Side-chain recognition at the surface of heat shock protein 15

Heat shock protein 15 poses a mixed chemical problem: its nonpolar side chains lie among flexible, positively charged lysines and arginines. A partner must cover the former without stripping water from charges it cannot compensate. Here, variants of a 91-residue helical minibinder are each compared with the working design, the best up to that point. All structures and binding effects are computed, not measured.

Target: MDNVRLDKWLWAARFFKTRALAKKAIDGGKVEVDGAKAKTSKAVSPGMMVRVPQGWDVLEVEVLEISEKRRGAPEAQALYRETEQSRQRRERESESRRQAREAFQHPLKRPDKRARRDIKRFQREQGDEP

Starting binder: SNKKIKIMKKLHKLQKKTFKKYKKEIKKLKKSGDKKAAEMKAKILFKKLNEKQAELDELAADGDDETKAVAEKYAADIQEMHLELYDYYPQ

Computed backbone of the complex, before any changes:
């Protein structure tokens, strides 16, 4: 059998720290294969399109190779290729984030003042507050 | 070593507390209709979780087997926090 289970492949590709987390994400409906929510027992083969959570984003990748071994990041990245649509969406979000920072620096408009306020808020929210 | 493990436990306990606090605020902002503020706070929380993940990865690279096991456990907990946050603020 040429196919590896989806949870093992996601772990091998380094989308999840453990196989159990990959399985949890699949069971929770957060992983799609070829446009449909994946089942826990789904086998993976090259050419499948996988949508998977990656931090803030959802990444869409084409499976290039199967593997049952979790190796280093370069080897894991070789198992898949991000789709053009996924890349464009991430670029749009990155551009929107930069535009929000530019608006934040509007002519009223002391970056140091605003940056210091944001830093103070971060520090307060990191501490113990009732 | 024992020192590294104690430090990781303390930081992880603090991170869990911070996660609960931020999650409460995000849910409150969403309920009040302040979607932009909720998104901003959620992005801040994701950034904090990513930074903690990077710290754990660095400690695991240089640690003994026991230190690596603890770092792996906490890294998995952080990724579970990512998945939970995605439930509240899906893409």
């Amino acid at each position: 059998m040429d196919n590896v289970r989806l949870d093992k492949w996601l772990w091998a590709a380094r989308f999840f720290k453990t196989r159990a987390l990959a399985k949890k994400a699949i069971d929770g409906g957060k992983v799609e294969v070829d446009g449909a929510k994946a089942k826990t027992s789904k086998a993976v083969s090259p050419g499948m399109m996988v949508r998977v959570p990656q931090g803030w984003d959802v990444l869409e990748v084409e499976v290039l190779e199967i593997s049952e071994k979790r190796r280093g990041a370069p080897e894991a990245q070789a198992l898949y290729r991000e789709t053009e649509q996924s890349r464009q969406r991430r670029e749009r979000e990155s551009e929107s984030r930069r535009q929000a920072r530019e608006a934040f620096q509007h002519p009223l408009k002391r970056p140091d003042k605003r940056a210091r306020r944001d830093i103070k808020r971060f520090q307060r929210e990191q501490g113990d507050e009732p | 070593s024992n020192k590294k493990i104690k430090i990781m436990k303390k930081l992880h306990k603090l991170q869990k507390k911070t996660f609960k606090k931020y999650k409460k605020e995000i849910k409150k902002l969403k309920k009040s209709g302040d979607k932009k503020a909720a998104e901003m706070k959620a992005k801040i929380l994701f950034k904090k979780l990513n930074e903690k993940q990077a710290e754990l990865d660095e400690l695991a690279a240089d640690g003994d087997d026991e230190t690596k096991a603890v770092a792996e456990k906490y890294a998995a907990d952080i990724q579970e926090m990512h998945l939970e946050l995605y439930d509240y603020y899906p893409q």

The first variant changes binder alanine 42 to glycine and glutamate 80 to glutamine. Ala42, in helix 2, has no steady contact, while Glu80, in helix 3, touches target Leu21 and forms a salt bridge with Lys24. The predicted complex is about as tight as before. Gln80 keeps Leu21 but loses the bridge, perhaps offset by a shift that brings binder Tyr86 against target Pro53. Neither substitution is kept.

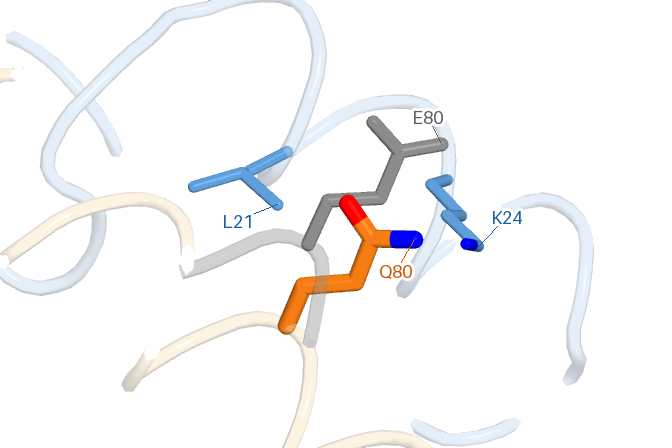
Glutamate 80 to glutamine, with the old side chain gray, the new orange, and target Leu21 and Lys24 blue. Each close-up shows one of several predicted models, with close polar atoms joined by dashes; some don't hold up in repeat predictions, and the text doesn't count them.

The next changes tyrosine 22 to phenylalanine and leucine 83 to phenylalanine. Tyr22, in helix 1, lacks a steady partner; Leu83, in helix 3, nestles among target Phe16, Leu21, Ala25 and Lys30. This variant is likely to bind far less avidly. No reliable binding arrangement emerges. The ring at 83 may be too bulky, though neither change is isolated.

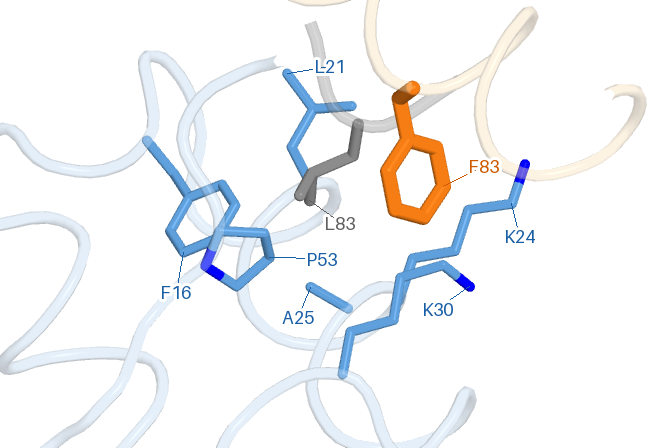
Leucine 83 to phenylalanine, near target Phe16, Leu21, Ala25 and Lys30.

Phenylalanine 46 to glycine accompanies glutamine 79 to isoleucine. Phe46, in helix 2, rests on target Trp56; Gln79, in helix 3, hydrogen-bonds to the backbone of target Phe15 and Lys17 and touches Phe16 and Leu21. The pair appears to impair predicted binding severely, and the binder cannot be placed with confidence. Isoleucine's side chain cannot make those bonds, and glycine may loosen the helix.

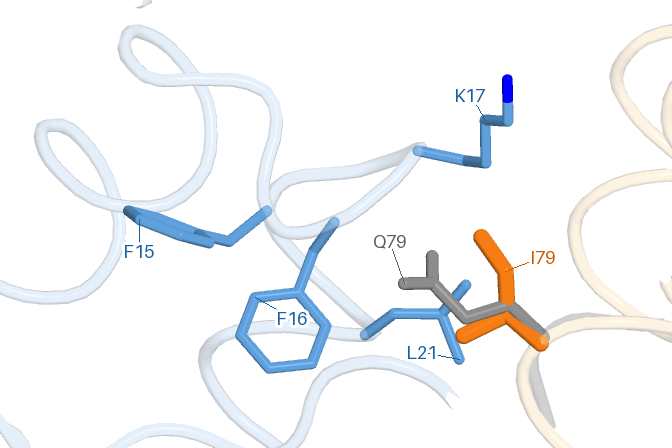
Glutamine 79 to isoleucine, overlaid on the earlier pose, with target Phe15, Phe16, Lys17 and Leu21.

Lysine 43 to asparagine and aspartate 57 to tryptophan alter helix 2 residues with no steady target contact. With both, the modelled complex seems far more loosely bound. Its geometry is uncertain, and the contacts offer no explanation.

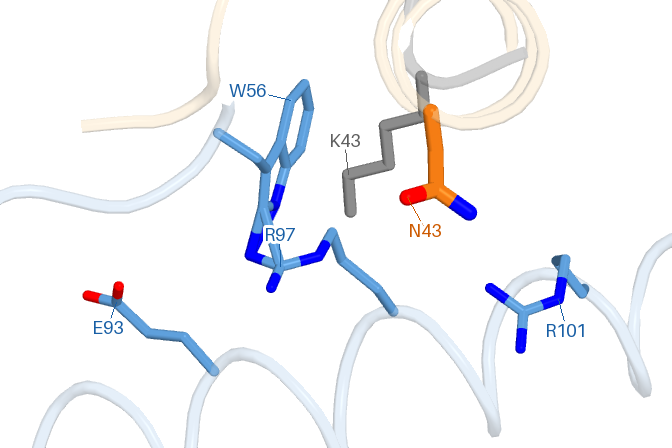
Lysine 43 to asparagine, near target Trp56, Glu93, Arg97 and Arg101.

Phenylalanine 46 to serine, again made in the starting binder, replaces the ring beside target Trp56. The computed effect on binding is favorable. Serine still touches Trp56, while the binder shifts so that its Glu84 pairs with target Lys24 and its Tyr86 meets target Pro53. The smaller residue may allow better seating. This becomes the working design.

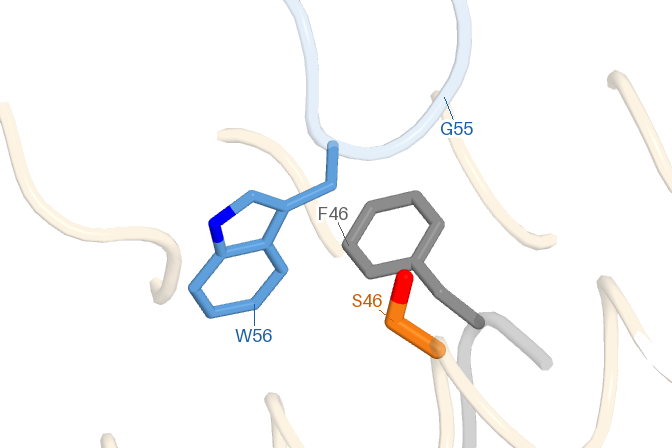
Phenylalanine 46 to serine, beside target Gly55 and Trp56.

Leucine 83 to glutamine alters a side chain now lying against target Phe16 and Ala25. Predicted binding is far weaker than that of the working design. No dependable pose results, plausibly because an amide is costly to bury against nonpolar groups.

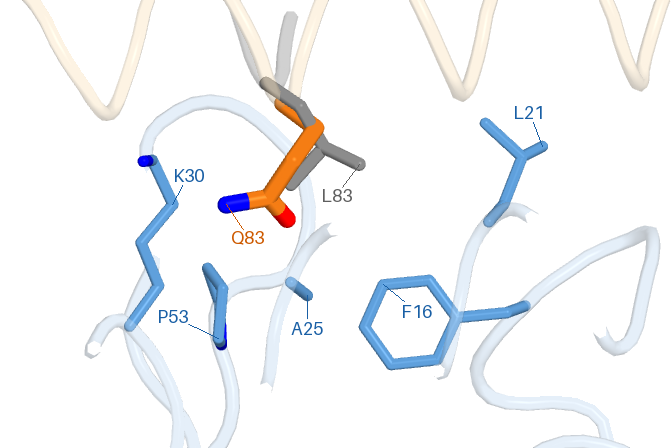
Leucine 83 to glutamine, overlaid on the earlier pose, near target Phe16, Leu21 and Ala25.

Lysine 48 to methionine comes with alanine 75 to valine. Lys48, in helix 2, currently has no steady partner; Ala75, in helix 3, touches target Lys17. When both are introduced, the predicted complex is much weaker. Neither new residue holds a contact, although binder Tyr86 reaches target Val58. Branched valine may fit poorly beside Lys17, but its share of the loss is unknown.

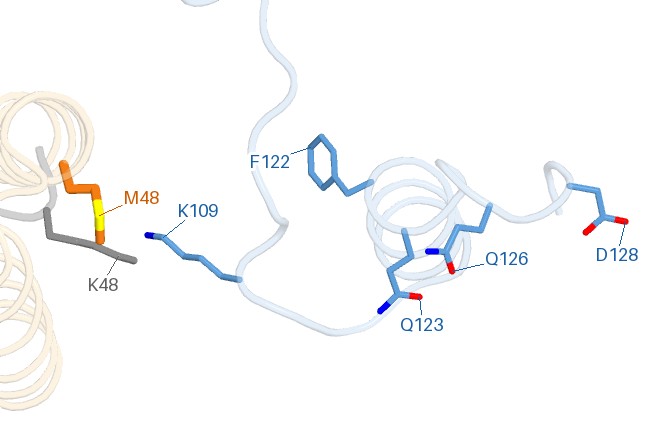
Lysine 48 to methionine, near target Lys109, Phe122 and Gln126.

Tyrosine 22 to asparagine is paired with aspartate 87 to tyrosine. Tyr22 is still unengaged, and Asp87, in helix 3, grazes target Lys30. The variant is expected to bind far less avidly. Tyr87 lies against Lys30, but the pose moves and binder Glu84 loses its bridge to target Lys24. Removing an acid near these lysines may hurt, as may losing the ring at 22.

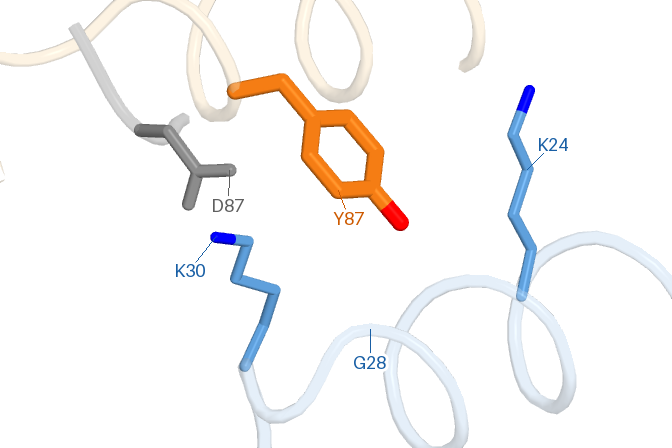
Aspartate 87 to tyrosine, near target Lys24, Gly28 and Lys30.

Lysine 43 to glycine and alanine 76 to methionine replace residues touching target Trp56 and Lys17, respectively. Together they appear to impair modelled binding. Gly43 only brushes Trp56, while Met76, in helix 3, meets target Lys17 and Thr18, and binder Tyr89 gains target Gly55. Lost packing at 43 or crowding at 76 could outweigh these additions.

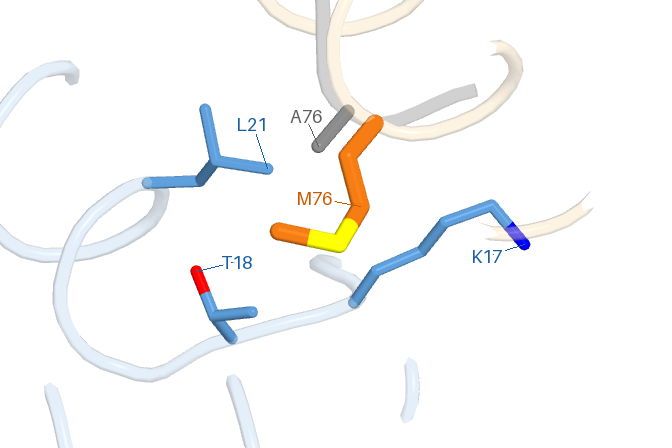
Alanine 76 to methionine, near target Lys17, Thr18 and Leu21.

Alanine 42 to glycine, now alone, removes a methyl group from a residue that grazes target Trp56. The computed complex seems about as tightly bound. Glycine also grazes Trp56. In the shifted pose, binder Lys43 meets target Arg97, binder Ser46 hydrogen-bonds to the Trp56 backbone, and binder Asp57 pairs with target Lys17. Binder Ala76 and Glu84 lose their partners, however, so the changes may cancel. Alanine stays.

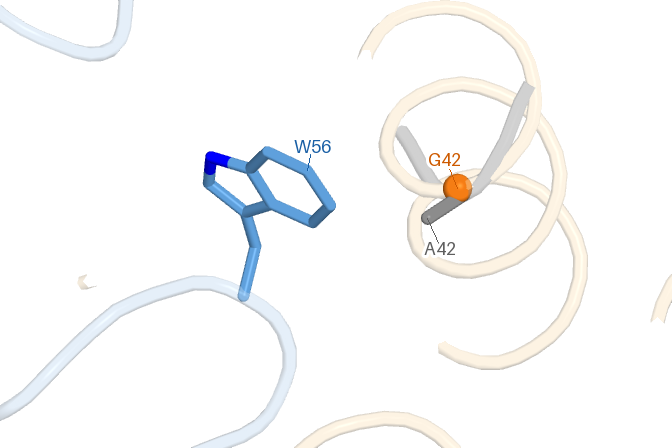
Alanine 42 to glycine beside target Trp56, with the old binder overlaid on the new pose.

Lysine 43 to methionine changes another neighbor of target Trp56. The prediction for binding is favorable. Methionine keeps that contact, and binder Tyr86 gains target Val58 as the pose adjusts. A long, uncharged chain probably suits the indole ring while avoiding repulsion from nearby target arginines. Met43 joins Ser46 in the working design.

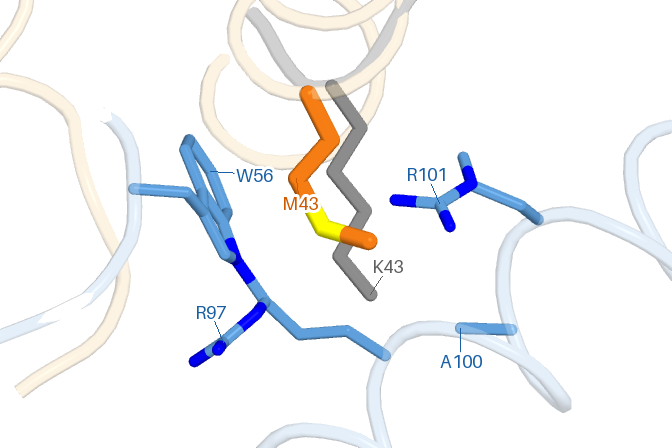
Lysine 43 to methionine near target Trp56, Arg97 and Arg101, with the old binder overlaid on the new pose.

Leucine 83 to glutamate revisits the contact with target Phe16 and Ala25. This variant's predicted binding is far weaker, with no trustworthy placement of the binder. Burying a carboxylate probably costs more than neighboring target lysines can repay.

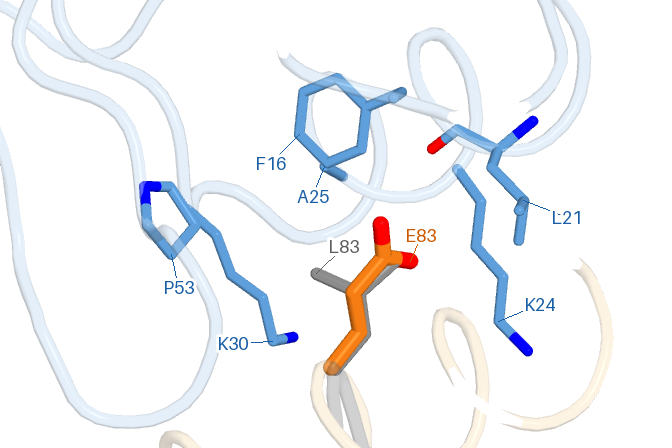
Leucine 83 to glutamate, overlaid on the earlier pose, near target Phe16, Lys24, Ala25 and Lys30.

Tyrosine 86 to phenylalanine accompanies tyrosine 89 to arginine. Tyr86, in helix 3, contacts target Lys30, Pro53 and Val58; Tyr89, in the following loop, touches target Gly55 and Trp56. When both are introduced, the predicted complex is much tighter. Phe86 keeps the same partners, and Arg89 lies against Trp56 and hydrogen-bonds to its backbone. With the accompanying shift, binder Ile44 meets target Arg101 and binder Asp87 bridges to Lys30, while binder Glu80 loses packing against target Lys24. Shedding a hydroxyl in nonpolar surroundings and adding a backbone bond could each help. Both substitutions enter the working design.

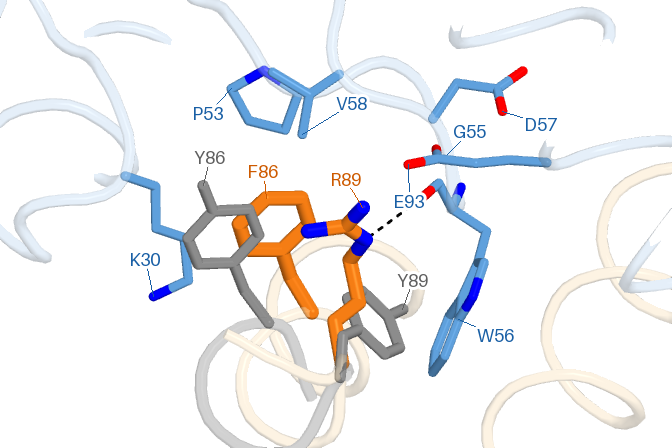
Tyrosine 86 to phenylalanine and tyrosine 89 to arginine, near target Lys30, Pro53, Trp56 and Val58.

Alanine 37 to phenylalanine comes with alanine 76 to tyrosine. Ala37, in helix 2, has no steady contact; Ala76 touches target Lys17. The variant is expected to bind less avidly. Phe37 reaches target Ala115, Asp118 and Ile119, and Tyr76 trades Lys17 for Thr18 and Leu21. The binder also gains contacts with target Phe122, but its Ile44 leaves target Arg101. The rings may force a poorer overall fit.

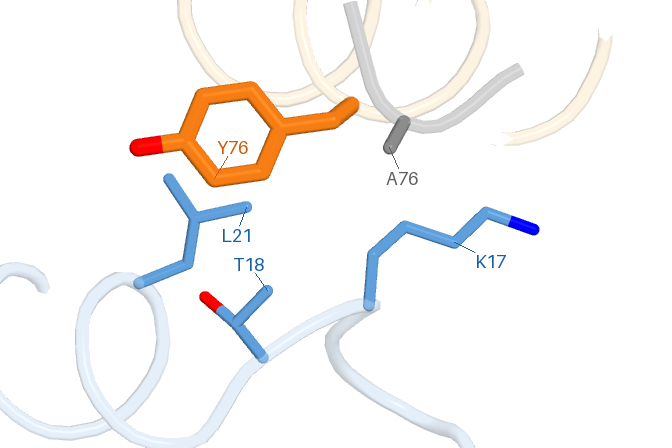
Alanine 76 to tyrosine near target Lys17, Thr18 and Leu21, with the old binder overlaid on the new pose.

Serine 46 to valine and alanine 76 to methionine alter contacts with target Trp56 and Lys17, respectively. The pair appears to impair predicted binding. Both contacts persist and Met76 adds target Thr18, but binder Ile44 again leaves target Arg101. Bulk at 76 is a recurring suspect, although valine may contribute.

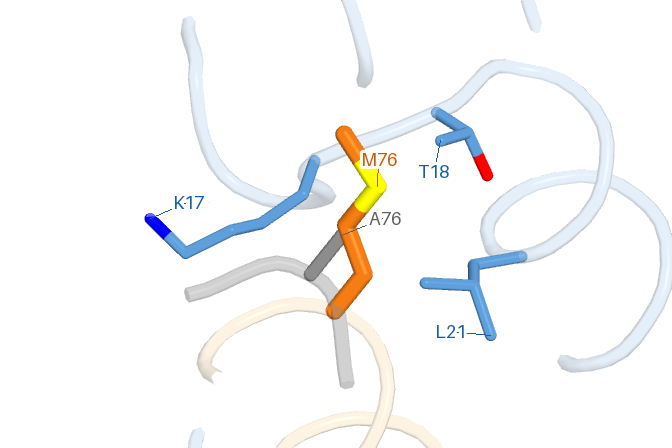
Alanine 76 to methionine, beside target Lys17, Thr18 and Leu21.

Tyrosine 22 to glutamine is paired with tyrosine 88 to arginine. Tyr22 now rests on target Leu108 and hydrogen-bonds to the backbone of target Arg110; Tyr88, in helix 3, skims target Trp56. The modelled complex seems far more loosely bound. Arg88 still skims Trp56, but Gln22 holds no contact, and binder Ala75 leaves target Lys17. Glutamine probably cannot match tyrosine's reach and flat surface, and new contacts elsewhere do not appear to compensate. Arg88 may share the responsibility.

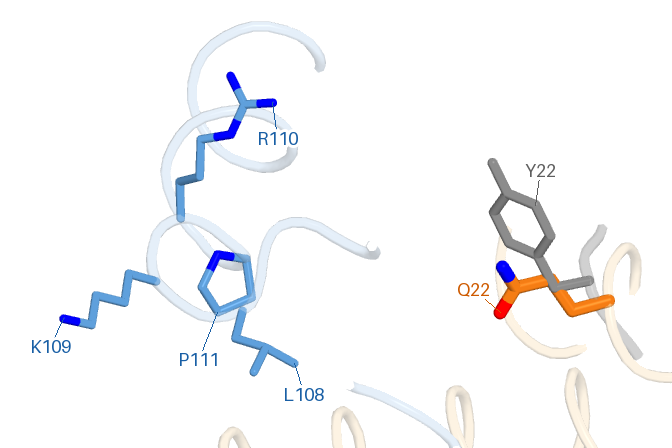
Tyrosine 22 to glutamine, near target Leu108, Lys109, Arg110 and Pro111.

The best design overall carries lysine 43 to methionine, phenylalanine 46 to serine, tyrosine 86 to phenylalanine and tyrosine 89 to arginine. Its interface is confidently modelled, and its predicted binding is far stronger than the starting binder's.

Final binder: SNKKIKIMKKLHKLQKKTFKKYKKEIKKLKKSGDKKAAEMKAMILSKKLNEKQAELDELAADGDDETKAVAEKYAADIQEMHLELFDYRPQ

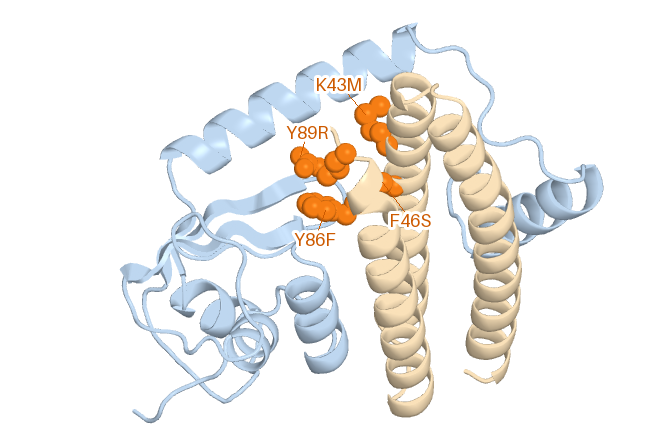
The whole final complex, with the target pale blue, the binder pale orange, and side chains that differ from the start as orange spheres.

The predictions favor a third helix that offers leucine at 83 to target Phe16 and Ala25, a hydrogen-bonding glutamine at 79 to the nearby backbone, and an aromatic ring at 86 to target Pro53 and Val58. Acids at binder positions 80 and 87 pair with target Lys24 and Lys30, though the first seems dispensable. Around target Trp56, the predictions favor uncharged methionine at 43, small serine at 46 and arginine at 89, the last assessed only alongside binder Phe86. Binder Tyr22 and Ile44 extend the interface to target Leu108, and aliphatic residues of helix 1 cover target Ile119 and Phe122.

The clearest thing to avoid is a polar or charged side chain at 83. Paired substitutions also argue, less directly, against a ring there, added bulk at 75 or 76, and giving up binder Gln79 or Tyr22. On this surface, extra contacts alone do not ensure tighter predicted binding, probably because a larger side chain can reseat the entire binder.